# Designing an antibody Fv against a Bacillota cation transporter

The target is a cation transporter from Bacillota, possibly just one domain of it: MKKETLEVTGMTCAACAKAVERHVNKVPGVVSANVNLATERLTVEYDETAAGISDIYEAVKKAGYGIREIQKKGRLSYP

The starting Fv, with each chain numbered sequentially: VH: EVKLLESGGGLVKPGGSLKLSCTASGITVSNIHMSWVRQIPEKRLEWVASIYVNGALLYPDSVAGRFTISRDNVRNILYLQMSSLRSEDTALYYCARLSDDDYWGQGTLVTVSS VL: DIVMTQAAFSNPVTLGTSASISCRSTKSLVQSDGKIYFYWYLQKPGQSPQLLIYQVSKRASGVPNRFSSSGSGTDFTLRISRVEAEDVGVYYCAQRHNHLFTFGGGTKLEIK

In silico complex, binder last:
């Protein structure tokens, strides 16, 4: 089980936040996804044996939003 | 101790339907990702369905639209509903957890023959 | 579509010697995050399959360290040092990509 926090770009309202949560919560292996609109952060818990961070990135993109990479180590920029 | 026991296999004609059950003990099927895997006796393994904790369902193209995986969380049972059965669906069907910590039942035999 | 290819038989091995089993995929299994979801399973005679290796090289719980595995994006090898009689069976490689699993055809390990 792994917990990640991502910065999501383009969310301007509560409906946007809910759309991101809805798409990410449907990813096989995701346990929970919560958006804090005020900080523009998505927190996701997932089973890393069933899903990878790239699956999360794709779900956010499918919801119509972007991810701003927070480059520390090993994280990928995902336009 | 985790135990998985499949049932519901049997002989069925092409075009028919069959529902398999997997009774679980020592593990809660709603808390893990569960799968069905089939095996032609002493030959290849083929994954045919998965249900994830969050309710996501996945199937290969070979069975998509014909097979449905589901679970009864109260009775702790995993199901595989099979319809439009074909001779190539003849196999031993396992319920399984496909993860870094695996569990398999003993399998239930499905024979599709006219 | 990803196809996993194995030879149907290994050369028979003498007890106590080493064996190798190969698996090849038609596409690189490296995900965009660098992870590889690649597995080895053993099916002993009359038993259900059991996991030996996950994520290319990690041993499943209870698997002895005489089993090891390595590989790159398309070519993978399981090595068994000091083969024992209980190692007889069929070895399957498997992969997961986009949550879809595929298995190799299996390689039978025989003791001479």
């Amino acid at each position: 089980m792994k917990k990640e926090t991502l910065e999501v770009t383009g969310m301007t309202c509560a409906a946007c936040a809910k759309a991101v949560e809805r798409h990410v919560n449907k990813v096989p292996g995701v346990v929970s996804a919560n958006v804090n609109l005020a900080t523009e952060r998505l927190t996701v818990e997932y089973d890393e044996t069933a899903a990878g961070i790239s699956d999360i990135y794709e779900a956010v993109k499918k919801a119509g939003y972007g991810i701003r990479e927070i480059q520390k180590k090993g994280r990928l920029s995902y336009p | 101790e985790v135990k998985l026991l499949e049932s519901g296999g049997g002989l069925v004609k092409p075009g028919g339907s069959l529902k398999l059950s997997c009774t679980a003990s020592g593990i809660t099927v709603s808390n893990i990702h569960m799968s069905w895997v089939r095996q032609i006796p002493e030959k290849r393994l083929e994954w045919v369905a998965s249900i994830y904790v969050n309710g996501a369902l996945l199937y290969p193209d070979s069975v998509a639209g014909r097979f449905t995986i589901s679970r009864d969380n109260v009775r702790n049972i995993l199901y595989l509903q099979m319809s439009s059965l074909r001779s190539e669906d003849t196999a031993l069907y396992y319920c399984a957890r496909l993860s870094d910590d695996d569990y398999w039942g003993q399998g239930t035999l499905v024979t599709v023959s006219s | 579509d990803i196809v996993m290819t194995q030879a149907a038989f290994s050369n028979p091995v003498t007890l106590g010697t080493s064996a190798s089993i190969s698996c090849r995929s038609t596409k690189s299994l490296v995900q965009s995050d660098g992870k590889i979801y690649f597995y080895w399973y053993l099916q002993k005679p009359g038993q259900s399959p059991q996991l030996l290796i996950y994520q290319v090289s990690k041993r499943a719980s209870g698997v002895p360290n005489r089993f090891s595995s390595s590989g790159s994006g398309t070519d993978f090898t399981l090595r068994i040092s000091r083969v024992e009689a209980e190692d007889v069976g069929v070895y399957y490689c498997a992969q997961r990509h986009n949550h879809l699993f595929t298995f190799g055809g299996g390689t039978k390990l025989e003791i001479k």

Every structure and binding outcome here is predicted by computation, and none is measured.

## The light-chain loops and CDR-H2

Problem: Light Arg96, in CDR-L3, hydrogen-bonds to the backbone of target Thr49 and Ala50 and rests against Ala50. What does Arg96→Asn do?

Solution: The variant comes out behind the starting design in the prediction, with no reliable binding pose. Asparagine is probably too short to reach that target loop.

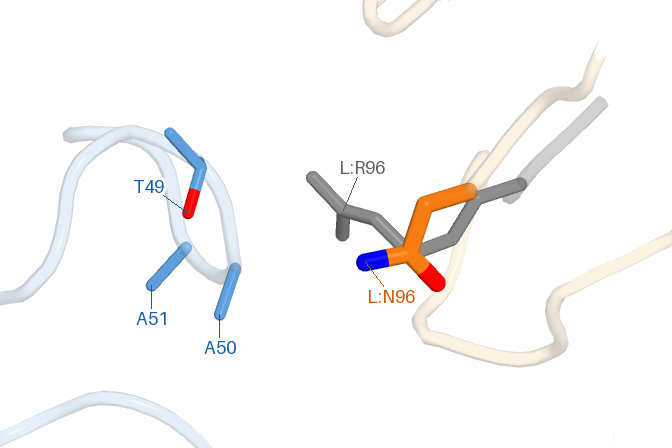
Light Arg96→Asn near target Thr49, Ala50 and Ala51, with the old side chain gray, the new one orange and target residues blue. Dashes in these pictures mark polar contacts in a single prediction; the text counts only contacts that most of the models share.

Problem: Light Gln31, in CDR-L1, makes no lasting contact with the target. How does Gln31→Arg fare?

Solution: It is predicted to be helpful and becomes the working design. Arginine hydrogen-bonds to target Ser54 and forms a salt bridge with Asp55, while light Tyr37 gains a bond to the target's Glu48 backbone. A long, positive side chain seems to suit this acidic spot.

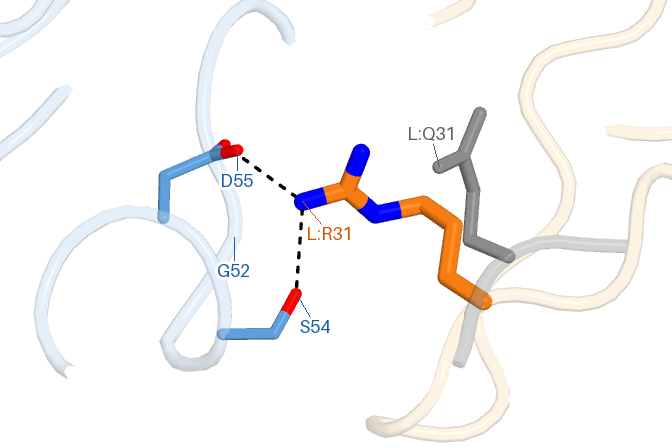
Light Gln31→Arg beside target Gly52, Ser54 and Asp55.

Problem: Heavy Tyr52, in CDR-H2, lies against target Pro28 and Ala50. What follows from Tyr52→His?

Solution: This variant falls far behind in the prediction and cannot be placed on the target with confidence. Aromatic rings stack well on proline, and the smaller, more polar histidine may cover it too poorly.

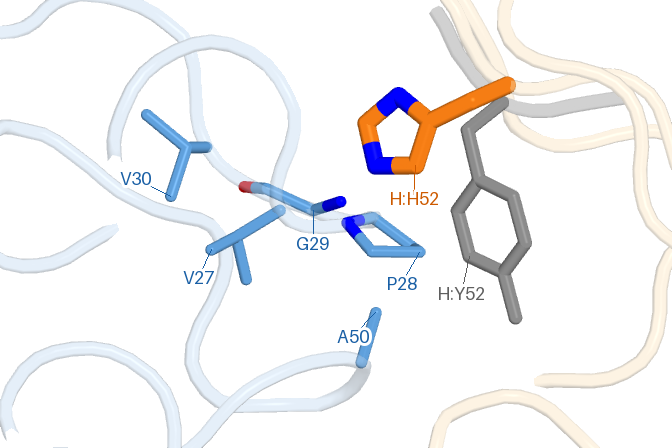
Heavy Tyr52→His, laid onto the earlier design's pose, near target Pro28 and Ala50.

Problem: Light His99, in CDR-L3, touches target Pro28 and Ala51 and hydrogen-bonds to the Ala50 backbone. What about His99→Phe?

Solution: The prediction puts it ahead, so Phe99 joins the working design. The ring gives up the hydrogen bond but contacts target Pro28, Ala51 and Asp55, and heavy Asp100 settles against target Thr49. The fit may be snugger in this setting, though the gain need not come from the ring's own contacts.

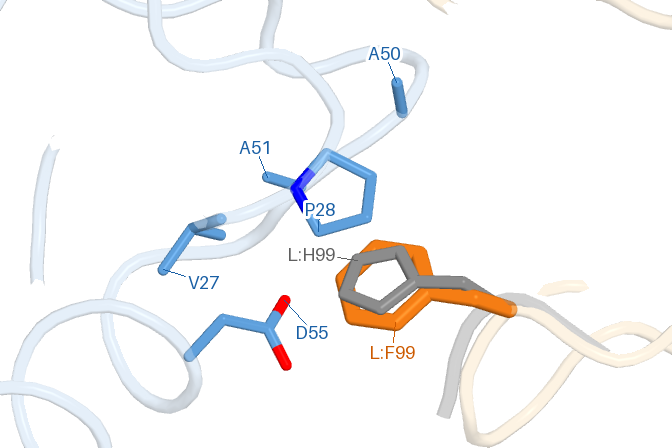
Light His99→Phe among target Pro28, Ala50, Ala51 and Asp55.

## CDR-L1 and CDR-H3

Problem: Light Asp33, in CDR-L1, sits against target Ile53 and Ser54, hydrogen-bonding to both backbones and to the serine side chain. What happens with Asp33→Val?

Solution: The predicted result is about level, and the working design keeps Asp33. Valine touches target Ser54 and Tyr57, and the Fv repositions. Heavy His33 and Ser99 lose their bonds to target Asp47 and Thr49, while heavy His33 and Tyr52 move against target Ala50. New packing may offset the lost polar contacts.

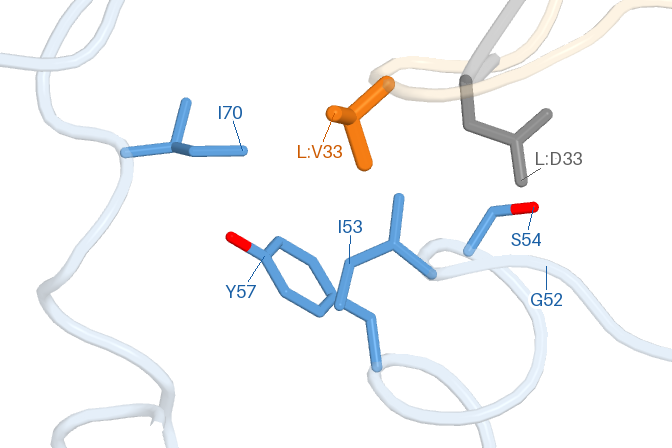
Light Asp33→Val near target Ile53, Ser54 and Tyr57.

Problem: Light Arg31 holds target Ser54 by a hydrogen bond and Asp55 by a salt bridge. Where does Arg31→Asn land?

Solution: Behind the working design, according to the prediction. Asparagine finds no stable partner, and nearby light Asp33 loses its backbone bonds to target Ile53 and Ser54. A short, neutral amide apparently lacks the reach and charge this site needs.

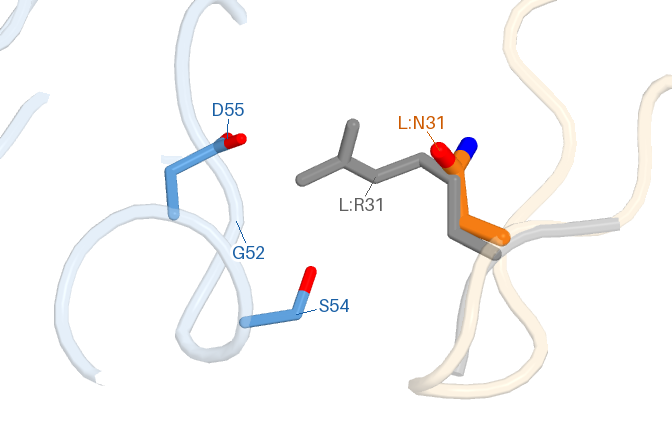
Light Arg31→Asn beside target Ser54 and Asp55.

Problem: Heavy Ser99, in CDR-H3, hydrogen-bonds to target Thr49. What is the effect of Ser99→Leu?

Solution: This mutation is predicted to be helpful and is carried forward. Leucine nestles against target Ala50, although light Phe99 loses touch with target Ala51. Burying alanine's methyl group is plausibly worth more than a hydrogen bond that water can also supply.

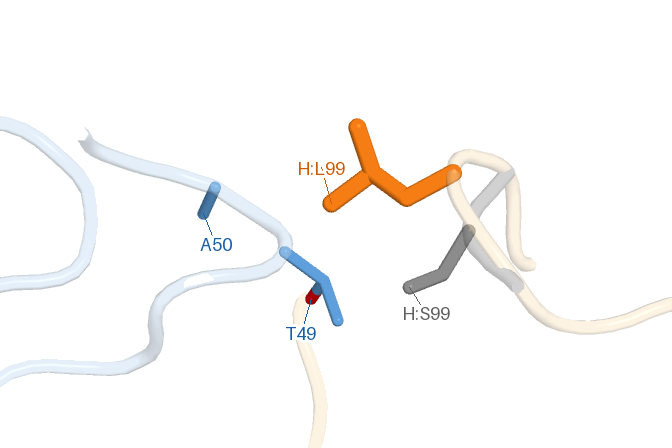
Heavy Ser99→Leu next to target Thr49 and Ala50.

Problem: Light Tyr39, in CDR-L1, only grazes target Thr49. How does Tyr39→Thr compare?

Solution: It comes out behind in the prediction. Threonine makes no consistent target contact. Light Phe99 regains target Ala51, but light Lys35 and Arg96 no longer rest against target Gly52 and Ala50, respectively. The tyrosine may serve mainly to brace its neighbours.

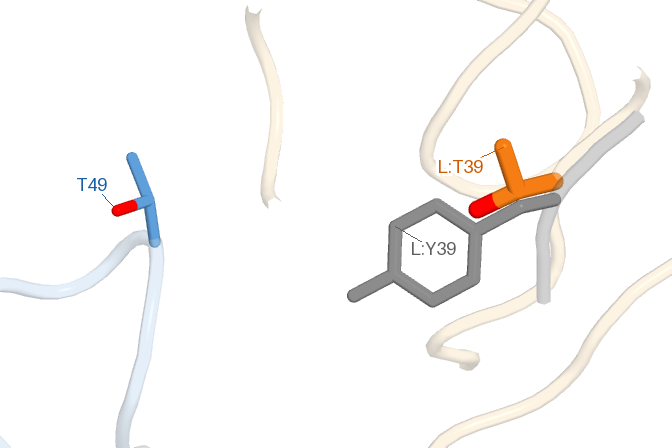
Light Tyr39→Thr near target Thr49.

## CDR-H2 and CDR-L1

Problem: Heavy Asn54, in CDR-H2, hydrogen-bonds to the backbone of target Asn25, Val27 and Val30, where a helix runs into a loop. What does Asn54→Phe do?

Solution: It is predicted to be very harmful. Phenylalanine leans on target Met1 and Val31 instead, and the Fv sits differently. Light Arg96 gains a salt bridge to target Asp55, but heavy His33 loses target Asp47 and heavy Asp100 loses target Thr49. A bulky ring with no polar groups presumably cannot satisfy the exposed backbone.

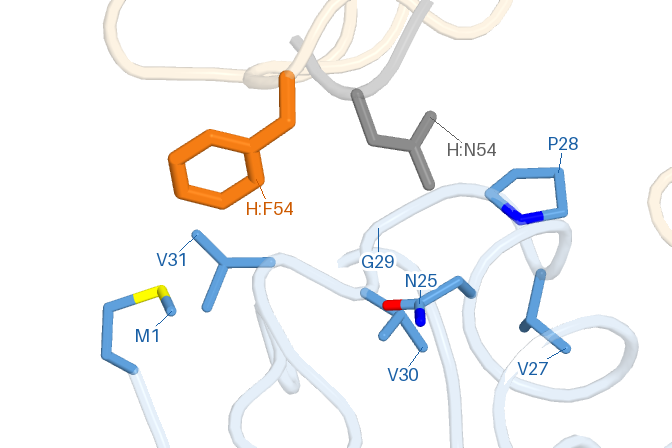
Heavy Asn54→Phe near target Met1, Asn25, Val27, Val30 and Val31.

Problem: Heavy Asn54 meets that same target backbone with an amide. What if it becomes a carboxylate, in Asn54→Asp?

Solution: The prediction leaves this variant far behind. Aspartate bonds to the backbone of target Gly29 and touches Gly29 and Val30, but the original bonds vanish and the binding geometry changes, again costing heavy His33 and Asp100 their partners. Aspartate has asparagine's shape but cannot donate hydrogen bonds, so donation to backbone carbonyls is probably what counts.

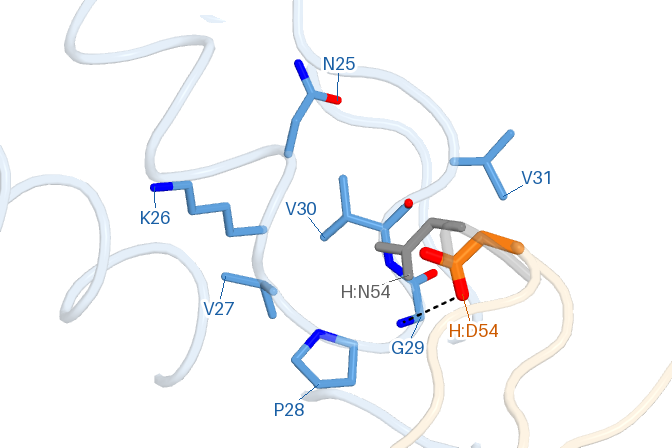
Heavy Asn54→Asp beside target Asn25, Val27, Gly29 and Val30.

Problem: Light Tyr37, in CDR-L1, now hydrogen-bonds to the backbone of target Ala51 and Gly52. What comes of Tyr37→Phe?

Solution: The variant comes out ahead in the prediction and becomes the working design. The ring lies against target Ala51, and light Lys35 picks up a bond to that residue's backbone. Removing the hydroxyl may let lysine take over the polar job while the ring supplies nonpolar contact.

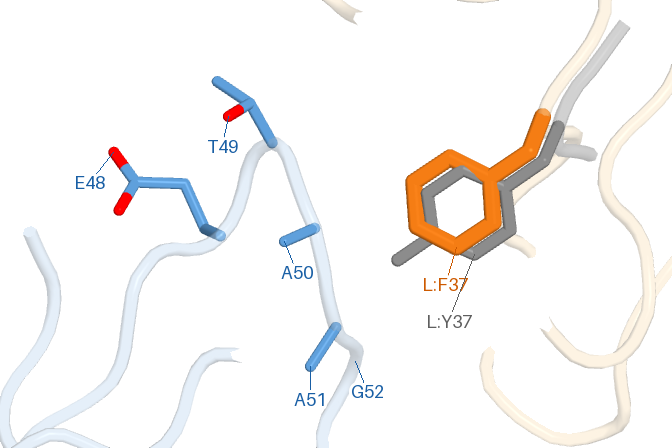
Light Tyr37→Phe along the target loop from Glu48 to Gly52.

Problem: Light Arg31 still engages target Ser54 and Asp55. How does Arg31→Leu turn out?

Solution: A large loss is predicted. Leucine merely brushes target Ser54, light Asp33 loses its bond to that serine's side chain, and light Lys35 leaves target Gly52. Leucine cannot pair with target Asp55, and its nonpolar bulk may also disturb the polar network around it.

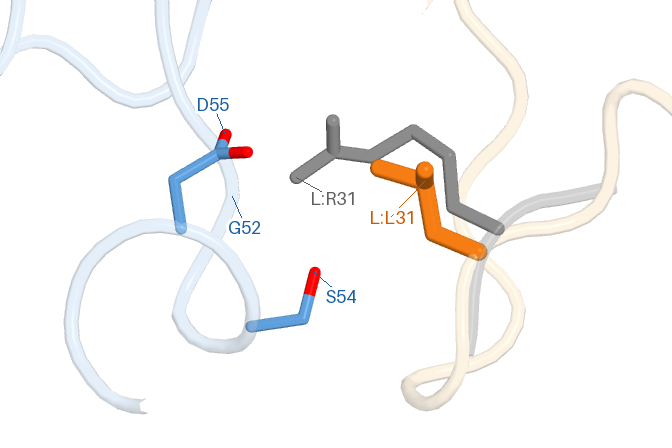
Light Arg31→Leu beside target Gly52, Ser54 and Asp55.

Problem: Heavy Asn54 remains bonded to the backbone of target Asn25, Val27 and Val30. What about Asn54→Ile?

Solution: Isoleucine trails far behind in the prediction. It touches target Val31 but makes none of those bonds, and heavy Ala56 comes away from target Pro28. Like phenylalanine and aspartate, it has no side-chain donor, which is the likely common thread.

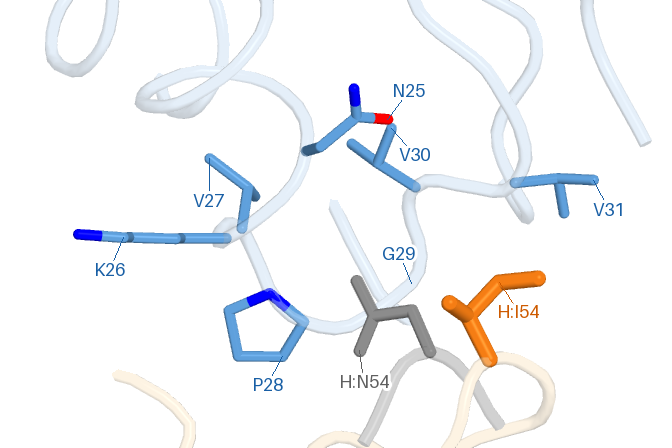
Heavy Asn54→Ile near target Asn25, Val27, Val30 and Val31.

## CDR-L3 and CDR-L1

Problem: Light Phe99 contacts target Pro28 and Asp55. What does Phe99→Tyr do?

Solution: It is predicted to be harmless but no improvement, so Phe99 stays. Tyrosine keeps both contacts and adds a hydrogen bond to target Asp55. That bond may only repay the cost of taking its partners away from water.

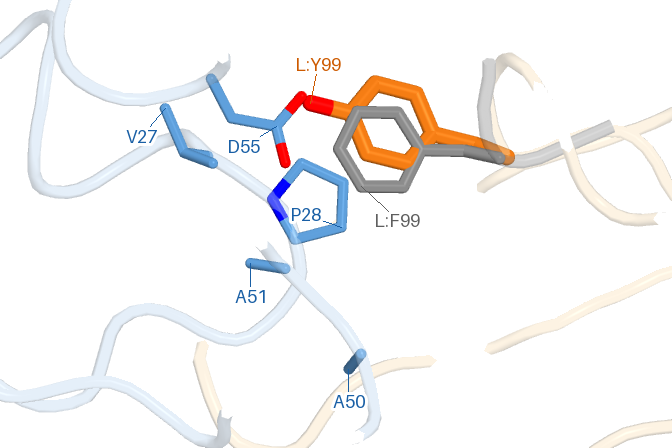
Light Phe99→Tyr near target Pro28 and Asp55.

Problem: Light Ser32, in CDR-L1, makes only glancing contact with target Ser54. What is the result of Ser32→Thr?

Solution: The prediction hardly moves, and the working design is unchanged. Threonine touches target Ser54 just as lightly, so its extra methyl group seems to find little to do.

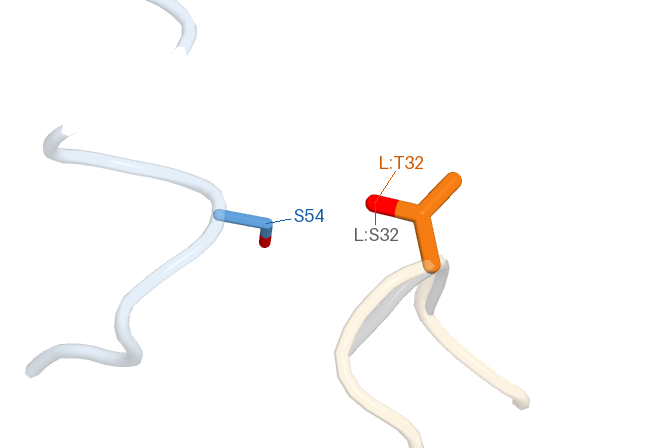
Light Ser32→Thr next to target Ser54.

Problem: Light Asp33 bonds to the backbone of target Ile53 and Ser54, at the start of a helix, and to the Ser54 side chain. How does Asp33→Lys fare?

Solution: This mutation is predicted to be very harmful, and no dependable pose emerges. The start of a helix exposes backbone NH groups and carries a partial positive charge. Since valine is tolerated here, lysine's charge or length is a likelier cause than the loss of aspartate alone.

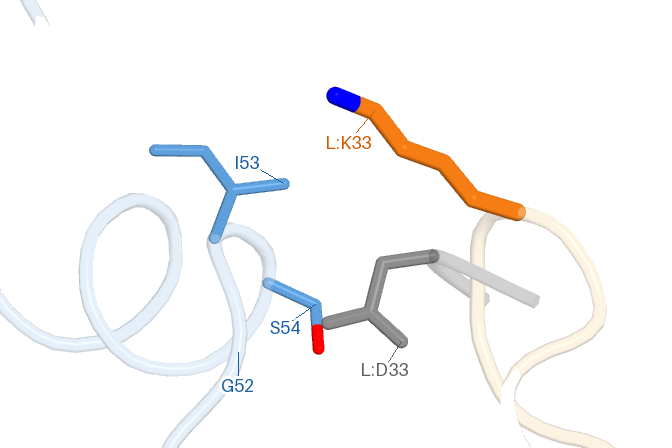
Light Asp33→Lys, laid onto the earlier design's pose, near target Gly52, Ile53 and Ser54.

Problem: Light Phe99 lies against target Pro28 and Asp55. What happens when Phe99→His restores the original residue?

Solution: The two come out about even in the prediction, and Phe99 is retained. Histidine keeps only the contact with target Pro28, while light Phe37 gains one with target Thr49. Phenylalanine's earlier advantage may have depended on surroundings that Leu99 in the heavy chain and Phe37 in the light have since changed. The contacts do not settle the matter.

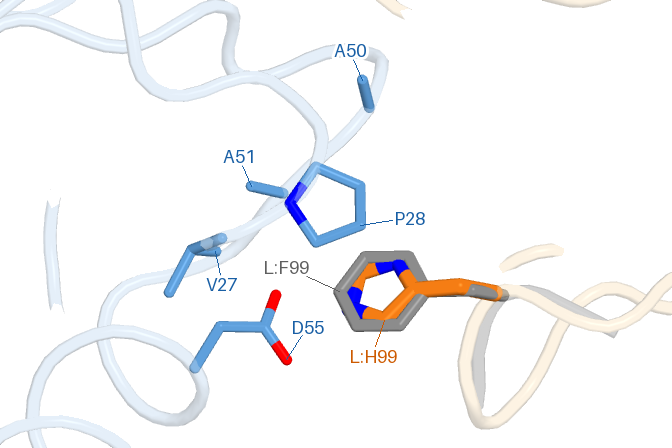
Light Phe99→His near target Pro28, Ala51 and Asp55.

Problem: Light Arg31 hydrogen-bonds to target Ser54 and pairs with Asp55. Where does Arg31→Lys land?

Solution: It is predicted to be neutral, and the working design keeps arginine. Lysine preserves the salt bridge to target Asp55 without the bond to Ser54. Set beside glutamine, asparagine and leucine, this suggests that positive charge is the key feature.

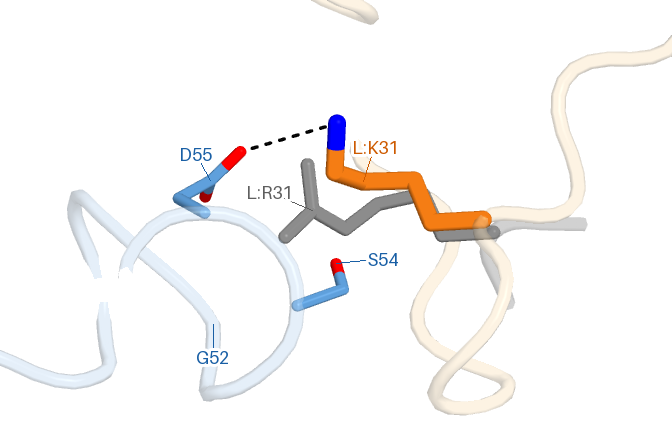
Light Arg31→Lys beside target Ser54 and Asp55.

## The whole interface

The best design carries heavy Ser99→Leu together with light Gln31→Arg, Tyr37→Phe and His99→Phe. It comes out far ahead of the start in the prediction, with a confidently modelled interface.

Its sequence is: VH: EVKLLESGGGLVKPGGSLKLSCTASGITVSNIHMSWVRQIPEKRLEWVASIYVNGALLYPDSVAGRFTISRDNVRNILYLQMSSLRSEDTALYYCARLLDDDYWGQGTLVTVSS VL: DIVMTQAAFSNPVTLGTSASISCRSTKSLVRSDGKIFFYWYLQKPGQSPQLLIYQVSKRASGVPNRFSSSGSGTDFTLRISRVEAEDVGVYYCAQRHNFLFTFGGGTKLEIK

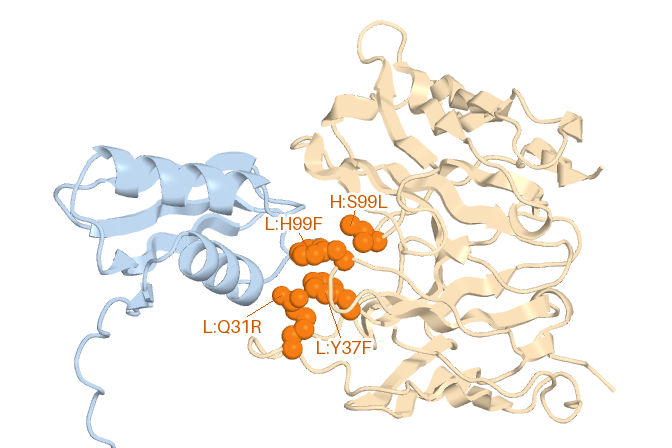
The final complex, with the target pale blue, the binder pale orange and the side chains that differ from the start as orange spheres.

Along the target backbone from Asn25 to Val30, the predictions favor the amide of heavy Asn54, and they strongly disfavor the acidic and hydrophobic replacements tried. Around target Pro28 they favor rings: tyrosine rather than histidine at heavy 52, and phenylalanine, tyrosine or, in the final setting, histidine at light 99.

On the target loop from Asp47 to Gly52, they favor nonpolar cover for the alanines from heavy Leu99 and light Phe37, with light Lys35 and Arg96 bonding to the backbone. Heavy His33 and Asp100 also contact this loop, though neither is mutated. Shortening light Arg96 or the supporting light Tyr39 is predicted to cost binding.

At the target helix from Ile53 to Asp55, charge placement appears to matter most. The predictions favor arginine or lysine at light 31 to meet target Asp55, and disfavor neutral residues there, especially leucine. At light 33, facing the start of that helix, they accept aspartate or valine and strongly disfavor lysine.